# Mutating an antibody Fv against Q58428

The surface this antibody Fv covers on its target, UniProt Q58428, is mostly loop, offering exposed backbone, hydrophobic patches and a neighbouring lysine and histidine. All structures and binding effects here are computed, with none measured experimentally.

Target: SGGKDINYIEVNYEIKKGSLFPPGFVDCNENISYNDEVVLIKDDTFLGIGRALMSGFEMKKAKHGALVNIRNVKS

Starting Fv: VH: QITLKESGPTLVKPTQTLTLTCSFSGFSLSTSGVGVGWIRQPPGKALEWLALIDWDDDKYHTTSLKTRLTISKDTSKNQVVLTMTNMDPVDTATYYCAREYYDFWSGSDAFDIWGQGTTVTVSS VL: ELVLTQPPSVSAAPGQKVTISCSGSSSNIGNNYVSWYQQLPGTAPKLLIYDNNKRPSGIPDRFSGSKSGTSATLGITGLQTGDEADYYCGTWDTSLSAYVFGGGTELTVL

Modelled complex:
Amino acid sequence: SGGKDINYIEVNYEIKKGSLFPPGFVDCNENISYNDEVVLIKDDTFLGIGRALMSGFEMKKAKHGALVNIRNVKS
Amino acid sequence: QITLKESGPTLVKPTQTLTLTCSFSGFSLSTSGVGVGWIRQPPGKALEWLALIDWDDDKYHTTSLKTRLTISKDTSKNQVVLTMTNMDPVDTATYYCAREYYDFWSGSDAFDIWGQGTTVTVSS
Amino acid sequence: ELVLTQPPSVSAAPGQKVTISCSGSSSNIGNNYVSWYQQLPGTAPKLLIYDNNKRPSGIPDRFSGSKSGTSATLGITGLQTGDEADYYCGTWDTSLSAYVFGGGTELTVL
Repeated sequence: SGGKDINYIEVNYEIKKGSLFPPGFVDCNENISYNDEVVLIKDDTFLGIGRALMSGFEMKKAKHGALVNIRNVKS
Repeated sequence: QITLKESGPTLVKPTQTLTLTCSFSGFSLSTSGVGVGWIRQPPGKALEWLALIDWDDDKYHTTSLKTRLTISKDTSKNQVVLTMTNMDPVDTATYYCAREYYDFWSGSDAFDIWGQGTTVTVSS
Repeated sequence: ELVLTQPPSVSAAPGQKVTISCSGSSSNIGNNYVSWYQQLPGTAPKLLIYDNNKRPSGIPDRFSGSKSGTSATLGITGLQTGDEADYYCGTWDTSLSAYVFGGGTELTVL
């Protein structure tokens, strides 16, 4: 949780458990792979943990469908 | 009132290319979150989604037919066009166009308004 | 082959309740919203349920939807002969980058 190669996904809203869809996506580590554990952040603040449903490269181009299964949200 | 109507030939020969036009009114493909898709249904069989084009000109095609399908739009004419190459008798079906409804706040992705369909027969 | 699996047919008497299942995977039903479509004989499909469990305007509340894990269910109570139709589930599949429909379920009201 602080390593240089963190699988981060930047979002634009306060997340809930469920799915991250493209409108909420801002940016990510493009080297994320399908099914990787990812950390969700907003304005450099940790929000929670999820699991990637596609690669980070694909996330940057996606317009449809869930990108991440959000499993844990910081309370 | 939102409407969509399919037009094109009703009979084509094997190996020919089918071109279908969806003409719509009451909405615009320049509106964020809006798309138009094509769905077909062979007689007595299930619905099969074929392709979709959205307001931002992103295009999606069913994997099995991707090399045979082309989808495009003319936003100023309120039209979407589907082209399907190398037609075969198994492609005989009713072809529908439908509006894809996006609600980005809820994440909705559904076909909320459908055309009446046009039946295309592929026969020698 | 079908990405979403539905029973081919279901039946029940007028006034009864029926459920129609739709089984998928994490790339579709598990993480994307599910819709249901009604196709009356000889007509185009009509959106019946969206966002897993929401009804468009004009759809009576005896039609309901739910989702659990990678399965979705359409419920119809107070069956009427006018409900005889084919019913399809549909959703986006992230791994295919495509929309998918189930194989359809024929409802007979006896």

Numbering runs sequentially along each chain. Initially, heavy-chain D56 and D58 form salt bridges with target K63, while heavy-chain Y60, E100 and Y102 surround target H64. Light-chain loops reach target S19, L53 and A66.

## Step 1: heavy-chain F104->Y/D109->K, light-chain W92->S

Heavy-chain F104 rests on target P23, heavy-chain D109 grazes target H64, and light-chain W92 covers target H64 and G65. With these mutations, predicted binding appears diminished, so the starting Fv remains the parent sequence.

The model finds no reliable placement for this variant. Losing a large ring and reversing a charge near target H64 are both plausible causes.

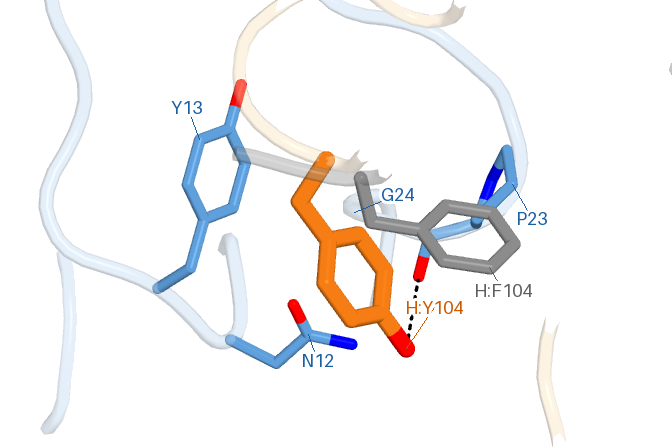
Heavy-chain F104->Y, with the old binder overlaid on the new pose, shows the old side chain in gray, the new in orange, and target N12, Y13, P23 and G24 in blue. Throughout, dashed lines are the polar contacts of just the one model drawn; a bond that most other predictions lack is treated as absent in the text.

## Step 2: light-chain G30->E/D51->E/T94->S/S95->Y/S97->R

Of these light-chain residues, only T94 has steady contacts, touching target L53 and M54 and hydrogen-bonding to the target A66 backbone. For predicted binding, the set is highly beneficial, and this variant becomes the parent sequence.

On the light chain, S94 keeps the hydrogen bond, Y95 meets target Y34, and R97 forms a salt bridge with target E58, despite the positive target K61 nearby. Light-chain E30 brushes target N69. The added aromatic packing and charge pairing probably help, though neither is tested alone.

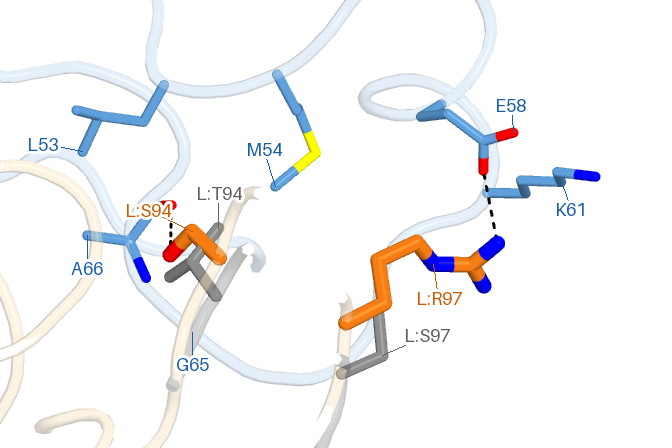
Light-chain T94->S/S97->R appears with target L53, M54, E58, K61 and A66.

## Step 3: heavy-chain S30->T/V34->M, light-chain S94->T

Both heavy-chain residues lack steady target contacts, while light-chain S94 bonds to the target A66 backbone. As a result of these mutations, predicted affinity decreases sharply, and the parent sequence stays.

Light-chain T94 keeps that bond and touches target L53, but heavy-chain E100 loses its hydrogen bond to target H64, and packing on target P23 and E58 is reduced. Threonine's extra methyl may shift the fit.

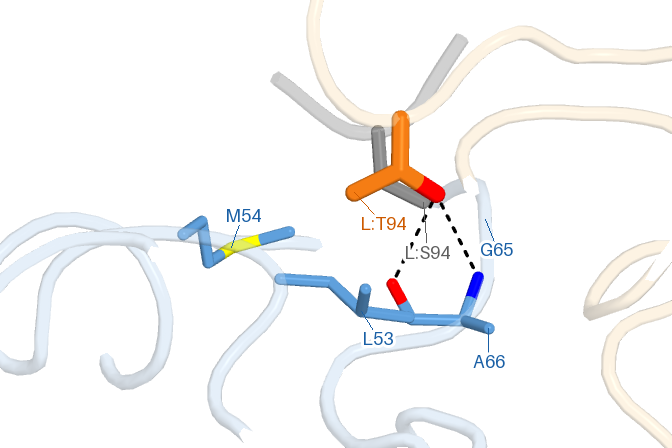
Light-chain S94->T is shown with target L53, M54, G65 and A66.

## Step 4: light-chain S94->T/A98->V

Light-chain S94, the partner of target A66, changes again, alongside the noncontacting light-chain A98. In the presence of this pair, modelled binding appears diminished, and both are dropped.

Threonine again reaches target L53 while heavy-chain W105 leaves target P23, and valine gains no contact. Two setbacks sharing this threonine suggest that the smaller serine fits better.

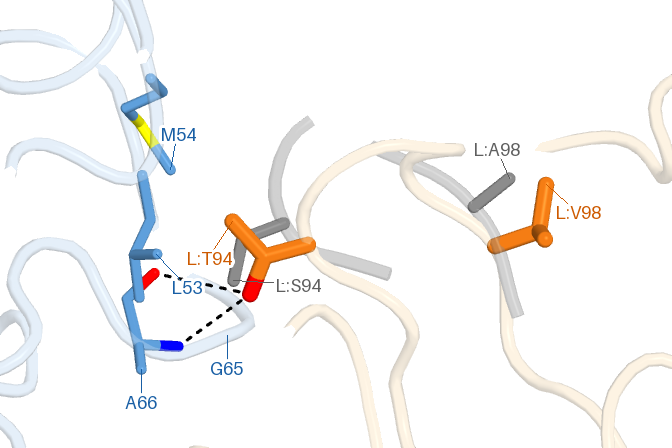
Light-chain S94->T/A98->V appears with target L53, M54, G65 and A66.

## Step 5: light-chain L96->K

Light-chain L96 has no lasting target contact. For predicted binding, L96->K is inconsequential and is not kept. The lysine finds no partner either, which probably explains why its charge is tolerated.

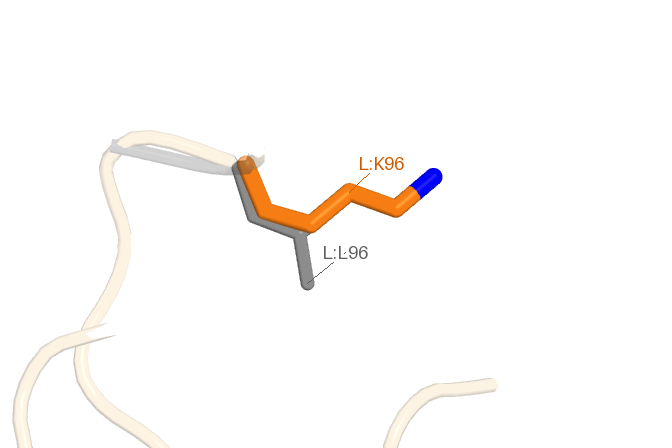
Light-chain L96->K is shown with no target residue close enough to draw.

## Step 6: heavy-chain G107->A, light-chain E51->D

Heavy-chain G107 skims target F21, while light-chain E51 makes no steady contact. After both mutations, predicted affinity holds, and the parent sequence is unchanged.

Alanine's methyl packs against target F21, but heavy-chain packing elsewhere rearranges, so gains and losses may cancel.

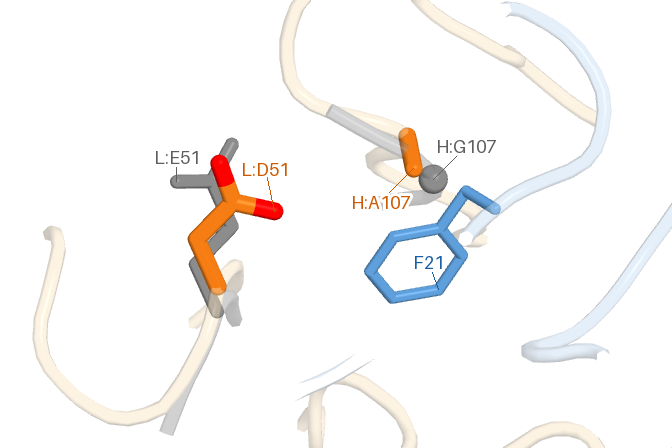
Heavy-chain G107->A and light-chain E51->D appear with target F21.

## Step 7: heavy-chain S30->T, light-chain E51->D

Neither old residue steadily engages the target. In the presence of these mutations, predicted binding appears enhanced, and both enter the parent sequence.

Their replacements make no steady contact either, yet heavy-chain F104 gains packing on target P22, as does light-chain N31 on target S19. The effect may be indirect, and the contacts do not explain how it arises.

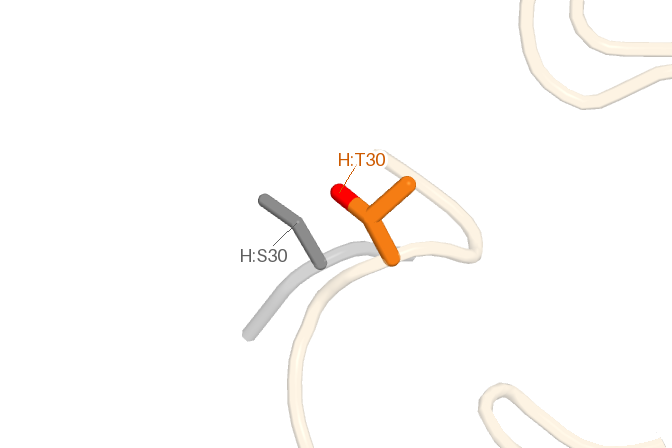
Heavy-chain S30->T appears with no target residue in drawing range.

## Step 8: heavy-chain W55->Y/F104->Y/W105->Y/A110->Y

Heavy-chain F104 lies against target P22 and P23, and heavy-chain W105 against target P23; the other two lack contacts. For computed binding, the four tyrosines are inconsequential and are set aside.

Heavy-chain Y104 and Y105 preserve the proline packing, and the former also reaches target K63. The prolines seem to accept different aromatic faces.

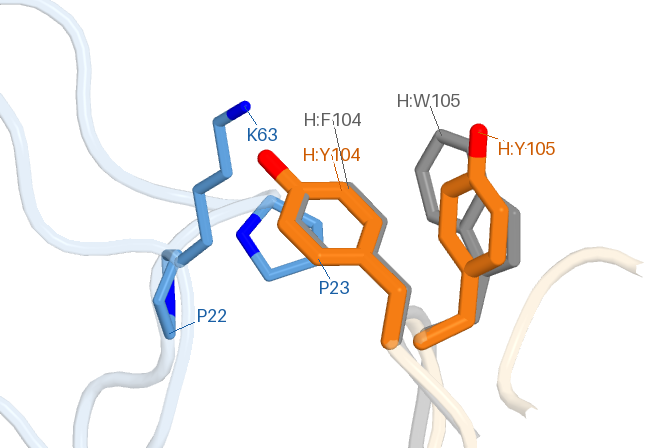
Heavy-chain F104->Y/W105->Y is shown with target P22, P23 and K63.

## Step 9: heavy-chain V34->M/D109->E

Heavy-chain V34 has no target partner, while heavy-chain D109 now hydrogen-bonds to target H64. With this pair, expected affinity holds, and the parent sequence stands.

Glutamate keeps the bond and adds packing, suggesting that either acid suits the histidine.

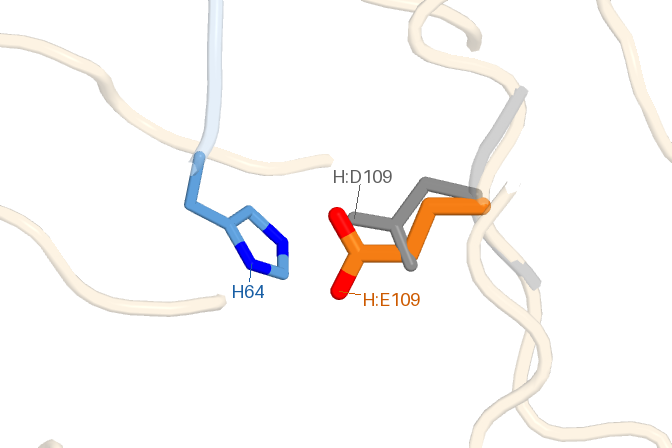
Heavy-chain D109->E appears beside target H64.

## Step 10: heavy-chain V34->M, light-chain S35->Y

Neither old residue consistently touches the target. With both mutations present, predicted binding appears diminished, and neither is retained.

The new side chains gain no contacts, while heavy-chain F104 loses target P22 and P23. Since methionine is tolerated in step 9, the bulky tyrosine is the likelier cause, perhaps by displacing neighbouring loops.

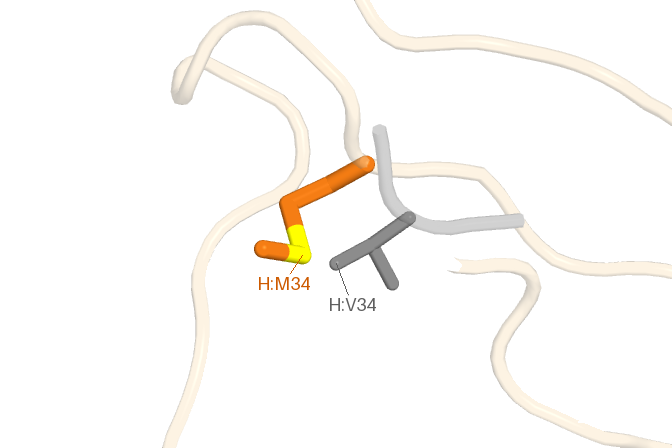
Heavy-chain V34->M is shown with no target residue near enough to include.

## Step 11: heavy-chain V34->M/F104->Y/W105->Y/A110->Y/I113->Y

Among these residues, only heavy-chain F104 and W105 touch the target, at its proline pair. For predicted binding, the combination is beneficial, and it joins the parent sequence.

The tyrosines replacing them make the same contacts as in step 8, and the other three residues make none. This variant differs from that one by having heavy-chain M34, W55 and Y113. These might influence loop shape, but direct contacts leave the gain unexplained.

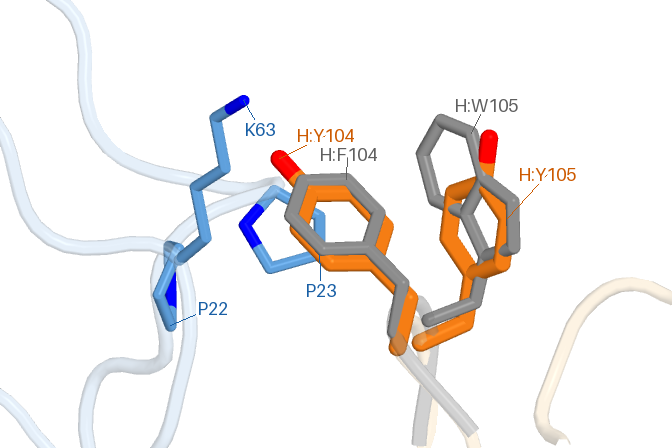
Heavy-chain F104->Y/W105->Y appears beside target P22, P23 and K63.

## Step 12: light-chain N31->Y

Light-chain N31 nestles against target S19, L53 and N69, hydrogen-bonding to the serine through both backbone and side chain. As a result of N31->Y, predicted affinity decreases steeply, so asparagine stays.

Tyrosine keeps the backbone bond and adds one to target N69, but loses the side-chain bond and packing at target S19. Heavy-chain bonds to target H64 and G65 also vanish. The site apparently favors a compact polar residue.

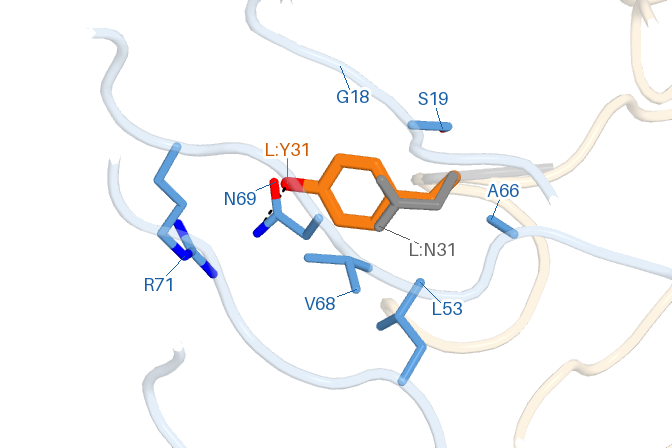
Light-chain N31->Y is shown among target S19, L53, A66 and N69.

## Step 13: heavy-chain D58->W/D109->N, light-chain Y95->I

Heavy-chain D58 pairs with target K63, heavy-chain D109 bonds to target H64, and light-chain Y95 leans on target Y34. With these mutations, modelled binding appears diminished, and all are discarded.

Each replacement packs against the same partner, but that salt bridge and hydrogen bond disappear, and heavy-chain Y104 leaves the target prolines. Packing may substitute poorly for polar pairing, even though heavy-chain D54 picks up a bridge to target K63.

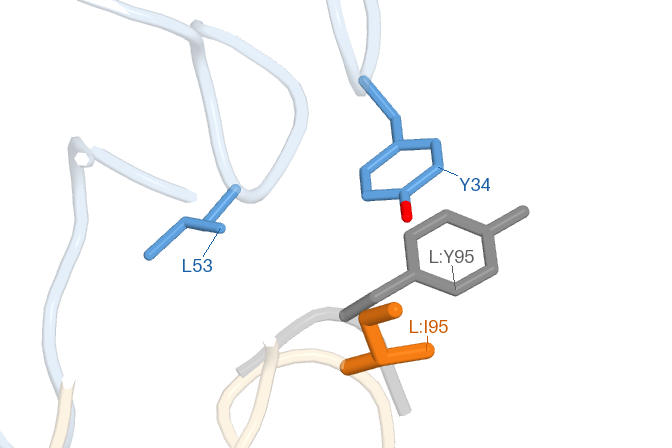
Light-chain Y95->I appears with target Y34 and L53.

## Step 14: heavy-chain W55->Y, light-chain L96->R/A98->G

None of the three residues has a steady target contact. For predicted binding, these mutations are inconsequential, and the parent sequence remains. Their replacements also lack partners, probably explaining the tolerance.

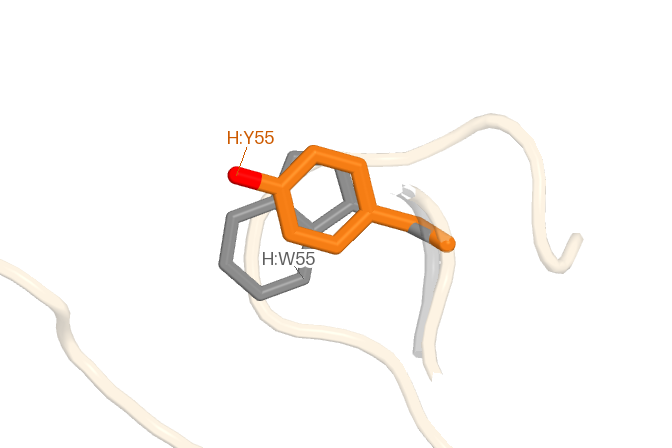
Heavy-chain W55->Y is shown with no target residue within drawing distance.

## What the predictions favor

The best design comes from step 11, carries the changes of steps 2 and 7 forward, and is predicted to bind far better than the start.

Final Fv: VH: QITLKESGPTLVKPTQTLTLTCSFSGFSLTTSGMGVGWIRQPPGKALEWLALIDWDDDKYHTTSLKTRLTISKDTSKNQVVLTMTNMDPVDTATYYCAREYYDYYSGSDYFDYWGQGTTVTVSS VL: ELVLTQPPSVSAAPGQKVTISCSGSSSNIENNYVSWYQQLPGTAPKLLIYDNNKRPSGIPDRFSGSKSGTSATLGITGLQTGDEADYYCGTWDSYLRAYVFGGGTELTVL

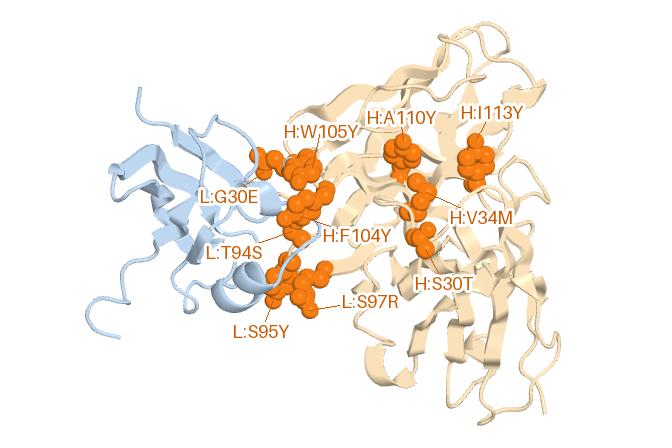
The final complex shows the target in pale blue and the binder in pale orange, with side chains that differ from the start as orange spheres.

On the heavy chain, the predictions favor acids at 56 and 58 for target K63, tyrosines at 60 and 102 plus an acid at 109 around target H64, and aromatics at 104 and 105 over the target prolines.

On the light chain, they favor N31 for target S19, N32 and a small S94 for the target A66 backbone, W92 against target H64, an aromatic at 95 for target Y34, and a positive charge at 97 for target E58. Most of these preferences rest on modelled contacts or grouped mutations. The predictions discourage extra bulk at light-chain 31, and probably at 35 and 94, as well as trading established polar bonds for packing alone.